# Tuning a minibinder against an SseB family protein

The target is an SseB family protein from a Gammaproteobacteria bacterium, and the sequence used here may be just one domain of it. The site combines a short stretch of helix, several strands and the loops around them, offering both hydrophobic and acidic side chains.

Target sequence: MSTENSIDLNELLNQAHQGELEVDAFMSQFLQTQIFMPVTDPKDSDDSAPIGFQKSDKAVPLTLDTGEGFQVMILFSDPQQSKAFLQGFPEYTGGFIAEVPWMLERLGEGMGFSLNPNNENGIDFDPETVRQLLTLHQKQSQQS

The starting design is a 64-residue minibinder: SQLKGVSREELRRFFREVIRELRENPERREEIMEKYLRRFMRMTGLPEFRAAVIFQYLLARMRR

Modelled complex:
Amino acid sequence: MSTENSIDLNELLNQAHQGELEVDAFMSQFLQTQIFMPVTDPKDSDDSAPIGFQKSDKAVPLTLDTGEGFQVMILFSDPQQSKAFLQGFPEYTGGFIAEVPWMLERLGEGMGFSLNPNNENGIDFDPETVRQLLTLHQKQSQQS
Amino acid sequence: SQLKGVSREELRRFFREVIRELRENPERREEIMEKYLRRFMRMTGLPEFRAAVIFQYLLARMRR
Repeated sequence: MSTENSIDLNELLNQAHQGELEVDAFMSQFLQTQIFMPVTDPKDSDDSAPIGFQKSDKAVPLTLDTGEGFQVMILFSDPQQSKAFLQGFPEYTGGFIAEVPWMLERLGEGMGFSLNPNNENGIDFDPETVRQLLTLHQKQSQQS
Repeated sequence: SQLKGVSREELRRFFREVIRELRENPERREEIMEKYLRRFMRMTGLPEFRAAVIFQYLLARMRR
């Protein structure tokens, strides 16, 4: 199994919330985790389509304006964490698990992301912190 | 955009008021949250469940 030595993101978030983990250590470990990315249903889906039968090649991630001049992508540590939030966004019926570095490369210029929004263990990343994560990822890839 | 037609300054003033009311009236938290959620719905035109999720998100973000 490709995840046999994987870091548990929920446990990582709990450690960060409890103050048991320094920021640099969190970022380094976070880059080795996976996240759940909610996406839209295909436009031609009329709610009668079987779940899992998506014909569109364009799944659109959920983004929100922050009111601070940038948008964030909405992400979760697993699909269960997303259920309450997505009650407000019924068109976001799809989703997939993605590696954090893969997700970071899909963010638009000047975007941030919010991980587990409205949950106690949630963390927000502004665009500057995203750039720091990308720089750290590149450094780790060169040293490995 | 979920907040189309609402300026950043309007949002900041709105949430500063919510935060102030919650601080000054902690025993009336539920009443205050319901009152301002309804106002947020009118201001944004969002349906209730979407408005509630976004309202909670922005309130938490701006309390920092």

The binder meets the site mainly through its third helix, with further contacts from its first helix and both ends of the chain. Each round makes one swap in the template, meaning the best design so far, and is judged against it. All structures and binding effects here are computed, not measured.

Round 1. Swapping the binder's Arg12 to Val is predicted to impair binding severely. The arginine, in the first helix, only grazes the target's Gly67 and Glu68, yet with valine the model finds no reliable way to dock the binder. So light a contact hardly explains the result, though a positive charge near this acidic loop may help.

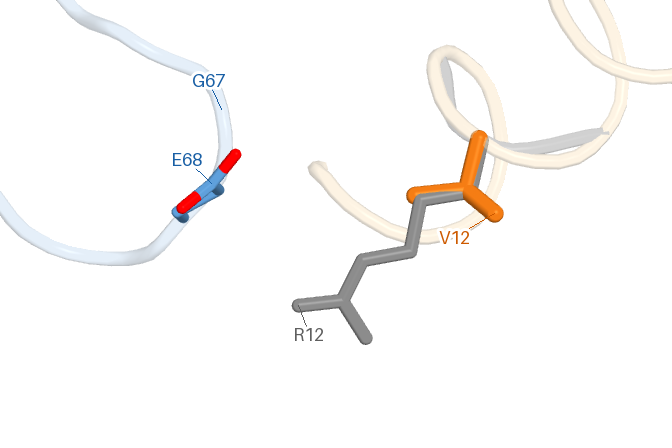
Arg12 to Val near the target's Gly67 and Glu68, with the old side chain in gray, the new one in orange and target residues in blue. The close-ups each come from a single predicted structure, whose polar contacts are dashed; a bond that most other predictions lack is treated as absent in the text.

Round 2. With Arg61 changed to Glu in the binder's third helix, predicted binding is far weaker. Arg61 rests against the target's Thr66 and forms salt bridges with its Glu68 and Asp124. Glutamate would bring a negative charge to those same carboxylates, and the likely repulsion fits the loss of any dependable binding pose.

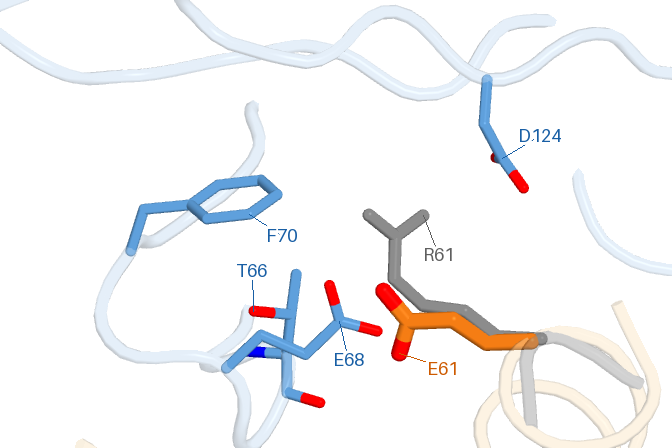
Arg61 to Glu, shown with the target's Thr66, Glu68, Phe70 and Asp124.

Round 3. The binder's Val53 becomes Trp, and predicted affinity decreases sharply. This third-helix valine nestles against the target's Phe85 and Phe89, with a backbone hydrogen bond to its Asn118. The tryptophan variant has no convincing placement on the target. Both side chains are hydrophobic, so the trouble is probably size: an indole ring needs much more room than valine.

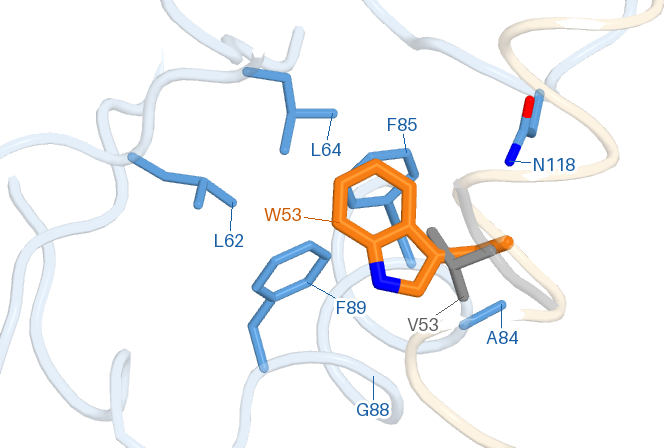
Val53 to Trp among target residues including Phe85, Phe89 and Asn118.

Round 4. Changing Gln2 to Ile gives a design predicted to bind much worse. In the binder's N-terminal loop, the glutamine lies against the target's Phe89. Isoleucine might seem a natural partner for an aromatic ring, but it makes no lasting contact, and the binder adopts a different pose. The contacts leave the reason for that move unclear.

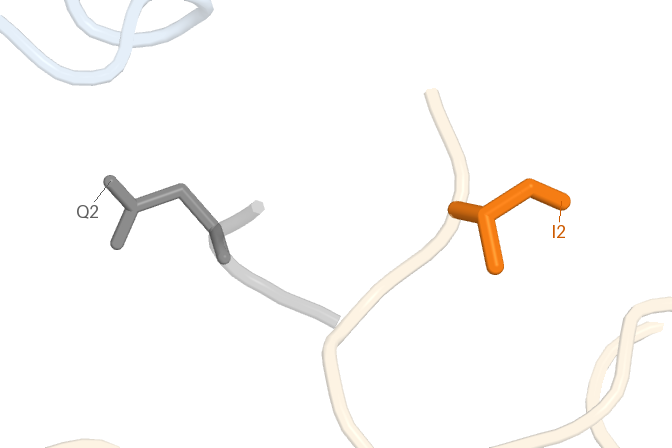
Gln2 to Ile, with the old binder overlaid on the new pose and no target residue near enough to draw.

Round 5. Arg50 to Tyr, in the binder's third helix, is predicted to impair binding heavily. Arginine lies along the target's Gly88 and Phe89, hydrogen bonds to the Gly88 backbone and forms a salt bridge with Glu91. With tyrosine, the model cannot place the binder with confidence. A ring could supply packing, but it has no charge to offer Glu91.

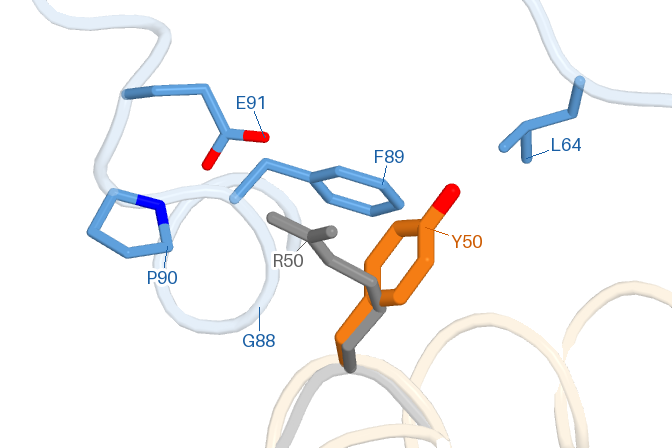
Arg50 to Tyr beside the target's Gly88, Phe89, Pro90 and Glu91.

Round 6. When the binder's Arg61 is replaced by Val, predicted affinity decreases steeply. Valine is short and neutral, unable to form arginine's salt bridges with the target's Glu68 and Asp124, and no trustworthy pose emerges. Read alongside round 2, this suggests that avoiding repulsion is not enough and that the long, positive side chain itself contributes.

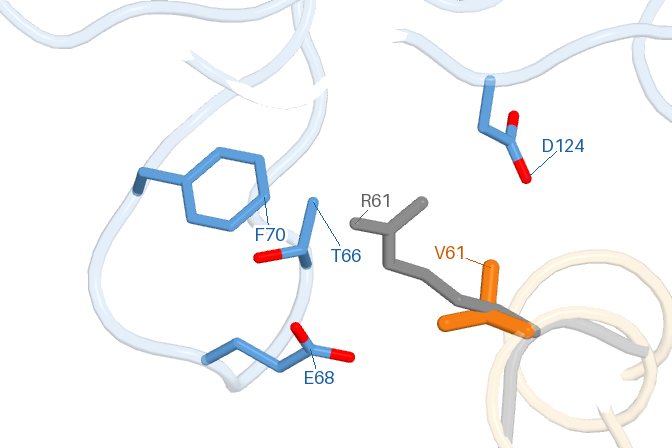
Arg61 to Val, with the target's Thr66, Glu68, Phe70 and Asp124 around it.

Round 7. A swap of Arg8 to Leu in the binder's first helix makes predicted binding far weaker. Arg8 leans on the target's Gly67 and Glu68, whereas the leucine variant cannot be docked reliably. That exposed, acidic loop offers little for leucine to bury itself against, and it plausibly prefers a flexible, positively charged neighbor.

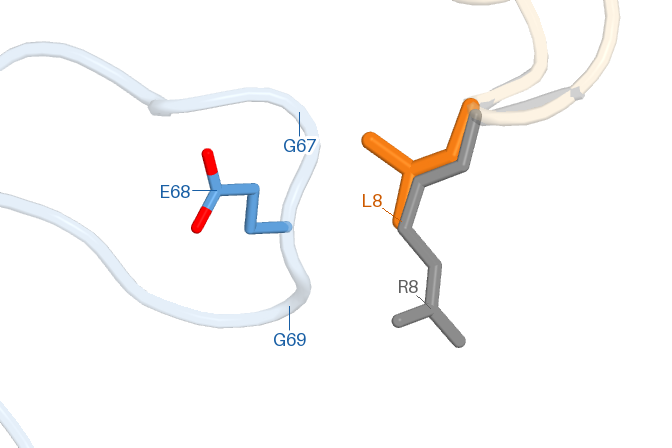
Arg8 to Leu next to the target's Gly67, Glu68 and Gly69.

Round 8. With Arg50 swapped to Leu, the binder is predicted to bind far worse. Leucine keeps some of arginine's hydrocarbon character but can neither hydrogen bond to the target's Gly88 backbone nor pair with its Glu91. The pose becomes uncertain, suggesting that hydrophobic contact with the target's Phe89 would not be enough here.

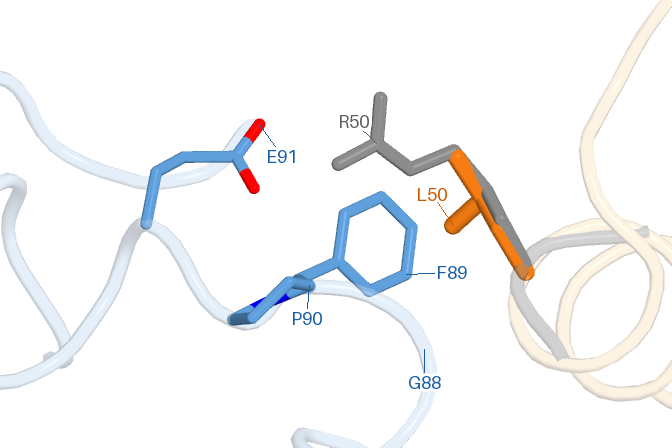
Arg50 to Leu alongside the target's Gly88, Phe89, Pro90 and Glu91.

Round 9. The binder's Gln56 goes to Leu, and predicted affinity decreases greatly. From the third helix, the glutamine sits against the target's Asn118, while the leucine version finds no well-defined position on the target. Asparagine is polar, so a purely hydrophobic neighbor may be a poor match.

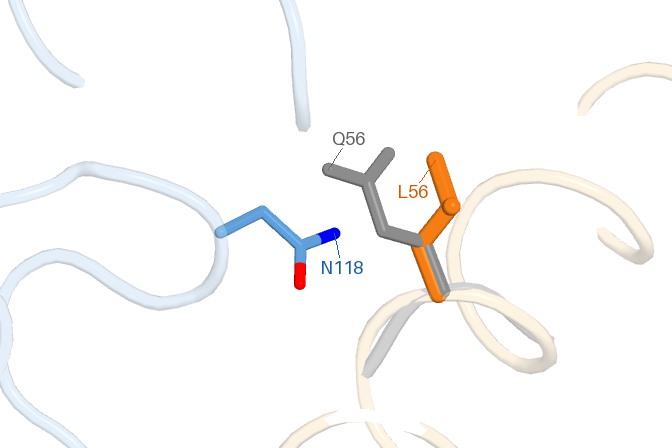
Gln56 to Leu beside the target's Asn118.

Round 10. Replacing the binder's Arg50 with Asn is predicted to impair binding drastically. Asparagine can donate hydrogen bonds, but it is uncharged and probably too short to span the target's Gly88, Phe89 and Glu91 as arginine does. The model settles on no reliable pose, so polarity alone seems insufficient.

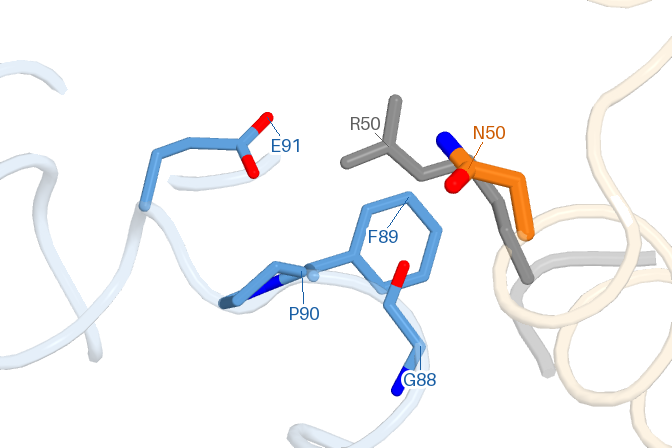
Arg50 to Asn, shown with the target's Gly88, Phe89, Pro90 and Glu91.

Round 11. Swapping Met62 to Phe, late in the binder's third helix, is predicted to improve binding. Methionine just brushes the target's Thr66, and phenylalanine lightly touches both Thr66 and Gly67. Elsewhere, the binder's Tyr57 gains packing against the target's Val72. With so little direct contact, the benefit may come from a subtle change in how the helix sits. This variant becomes the template.

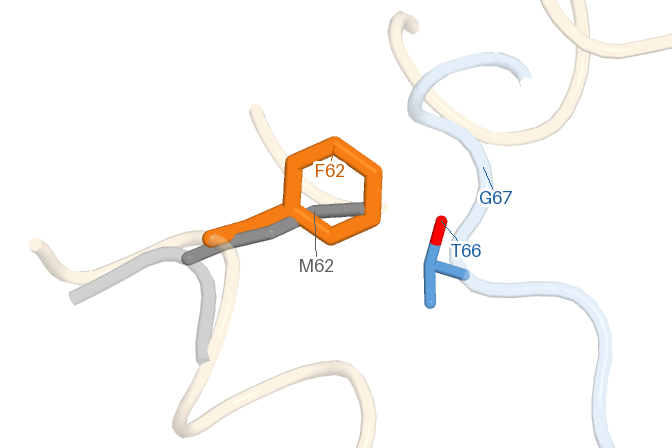
Met62 to Phe near the target's Thr66 and Gly67.

Round 12. For the binder's Arg50 to Glu, predicted binding is much weaker. Glutamate still touches the target's Phe89, but the hydrogen bond to Gly88 and the salt bridge with Glu91 are gone, and like charges there probably repel. The pose shifts, taking the binder's Gln2 off the target's Phe89 and the binder's Tyr57 off the target's Leu64 and Val72.

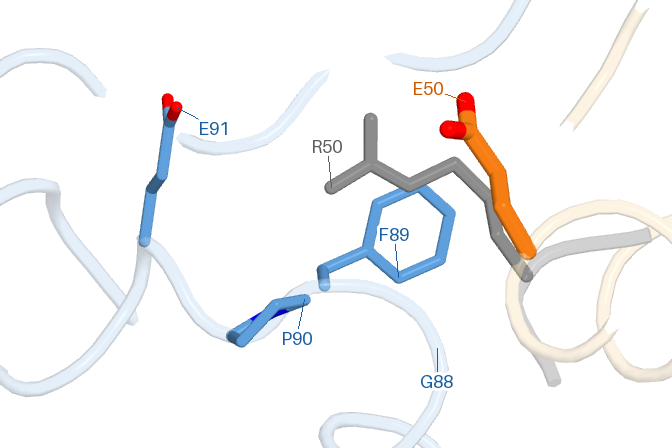
Arg50 to Glu next to the target's Gly88, Phe89, Pro90 and Glu91.

Round 13. Leu11 to His, in the binder's first helix, yields a design predicted to bind worse. Leucine only skims the target's Gly67, histidine keeps no consistent contact, and the binder's Gln2 loses its packing on the target's Phe89. The more polar ring may disturb how the binder's N-terminal region is held, though the contacts cannot confirm this.

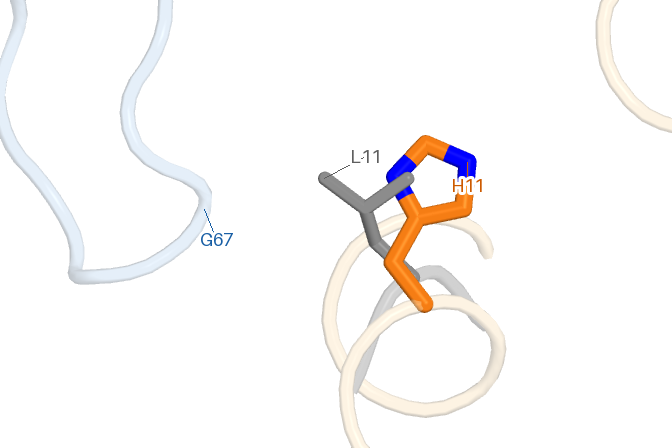
Leu11 to His close to the target's Gly67.

Round 14. When the binder's Gln56 becomes Glu, predicted affinity increases. Glutamate lies against the target's Asn118 just as glutamine does, so the contacts do not explain the gain. Together with the leucine of round 9, it suggests that this spot suits a polar side chain, whose carboxylate may complement the asparagine's amide. Glu56 joins Phe62 in the template.

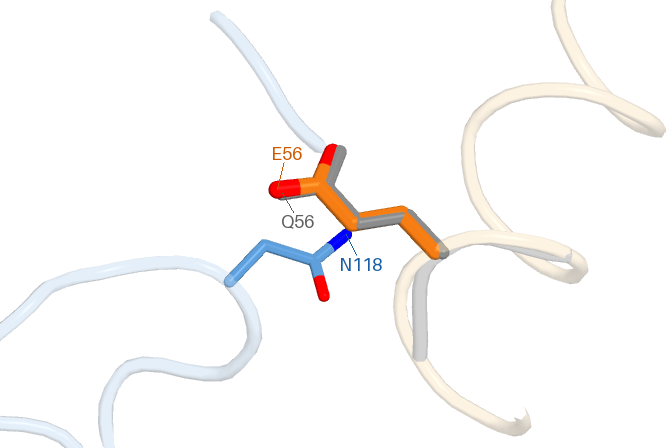
Gln56 to Glu beside the target's Asn118.

Round 15. Arg50 to Asn, now made in the updated template, is predicted to bind far worse. The binder's asparagine holds no stable contact where arginine engages the target's Gly88, Phe89 and Glu91. As the pose shifts, the binder's Gln2 leaves the target's Phe89, its Arg8 leaves the target's Gly67, and its Tyr57 loses a hydrogen bond to the target's Ser114. Arg50 thus appears to position the whole binder.

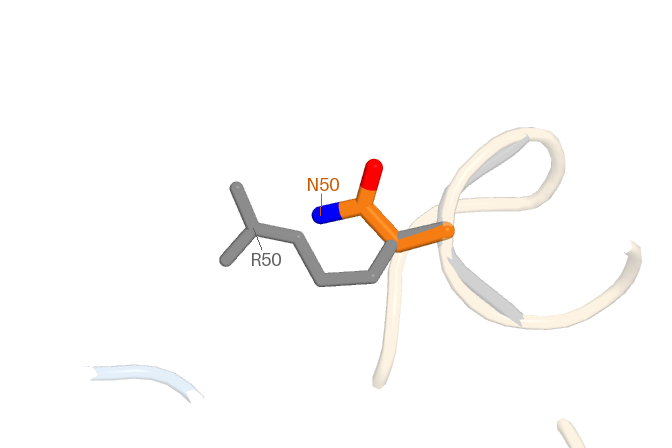
Arg50 to Asn, with the old binder overlaid on the new pose and no target residue within drawing range.

Round 16. Changing the binder's last residue, Arg64, to Glu is predicted to impair binding. In this template the arginine only brushes the target's Glu68, and glutamate makes no persistent contact. The binder also loses the Tyr57 hydrogen bond to the target's Ser114 and the Phe62 contact with the target's Gly67. A negative tail is probably unwelcome beside this acidic patch.

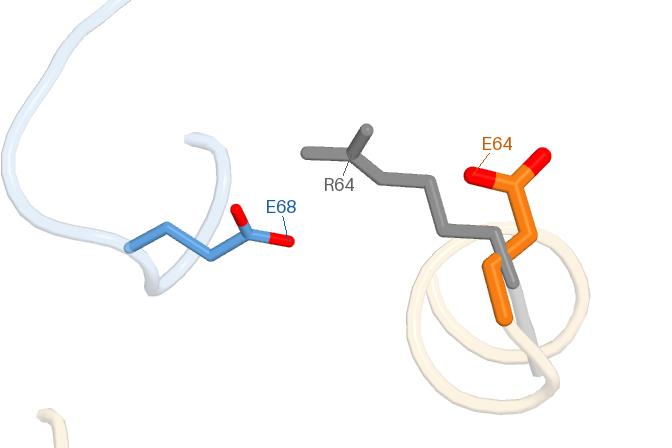
Arg64 to Glu near the target's Glu68.

Round 17. With Phe49 swapped to Glu in the binder's third helix, predicted binding is stronger. Both side chains sit at the rim, hardly touching the target's Gln87 and Gly88. Farther along, the binder's Tyr57 now packs against the target's Asp124, and its Arg61 gains a salt bridge with the target's Asp126. The effect looks indirect, perhaps because a polar residue suits the rim and lets the helix settle. Glu49 is carried into the template.

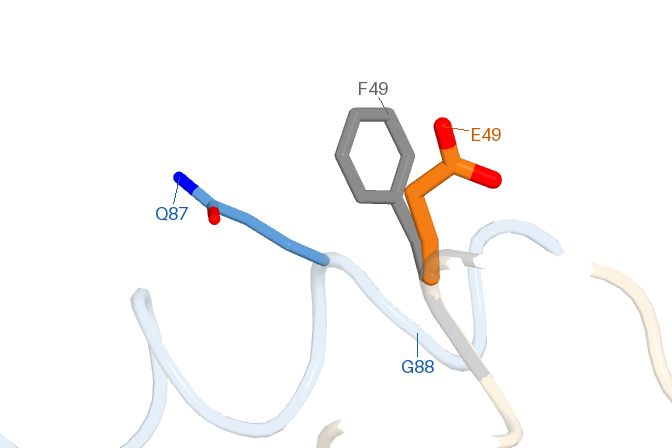
Phe49 to Glu beside the target's Gln87 and Gly88.

Round 18. The binder's Phe62 goes to Leu, and predicted affinity is essentially unchanged. Leucine packs against the target's Glu68 instead of grazing its Thr66 and Gly67, while the binder's Tyr57 loses its packing on the target's Asp124. These changes may offset each other, and an aromatic ring does not seem essential here. The template keeps Phe62.

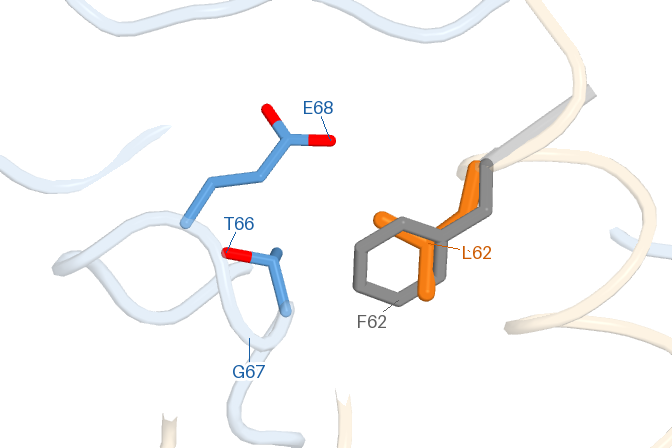
Phe62 to Leu, shown with the target's Thr66, Gly67 and Glu68.

The best design overall comes from round 17. It carries Phe49 to Glu, Gln56 to Glu and Met62 to Phe, has a confidently modelled interface, and is predicted to bind far better than the start.

Final sequence: SQLKGVSREELRRFFREVIRELRENPERREEIMEKYLRRFMRMTGLPEERAAVIFEYLLARFRR

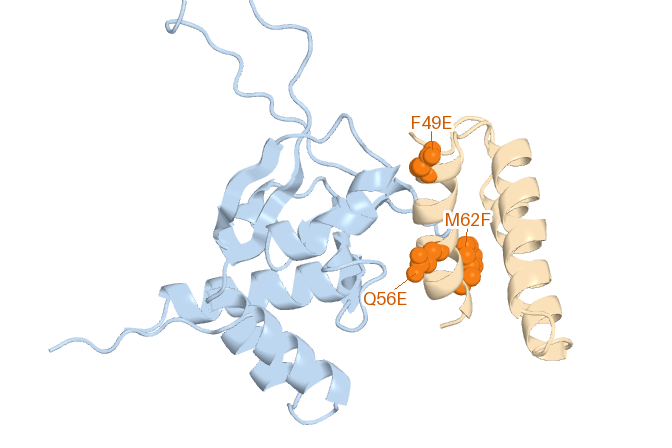
The final complex, with the target in pale blue, the binder in pale orange and the side chains that differ from the start as orange spheres.

So what does this target want? The predictions favor a helix anchored by arginines. The binder's Arg50 joins the target's Gly88 backbone, Phe89 and Glu91, and no aromatic, aliphatic, amide or acidic replacement tried comes close. Its Arg61 serves the target's acidic cluster of Glu68, Asp124 and Asp126, supported by the binder's Arg64 at Asp124.

Between those anchors, the models favor a compact hydrophobic residue at binder position 53, against the target's Phe85. The binder's Ile54 covers the target's Leu64 and Phe89, its Leu58 rests on the target's Thr66, and its Tyr57 lies across the target's Leu64, Val72, Ser114 and Pro117 while hydrogen bonding to Asp124. These three were never swapped, so their importance is inferred from the structure alone.

Around the edges, the predictions favor keeping the binder's Gln2 and Leu11, along with Arg8 and Arg12 by the target's Gly67 loop. They prefer glutamate at binder positions 49 and 56, and phenylalanine or leucine at 62. They argue against tryptophan-sized bulk at 53, acidic residues at 50, 61 or 64, and hydrophobic replacements for the polar residues at 2, 8, 12, 50, 56 and 61.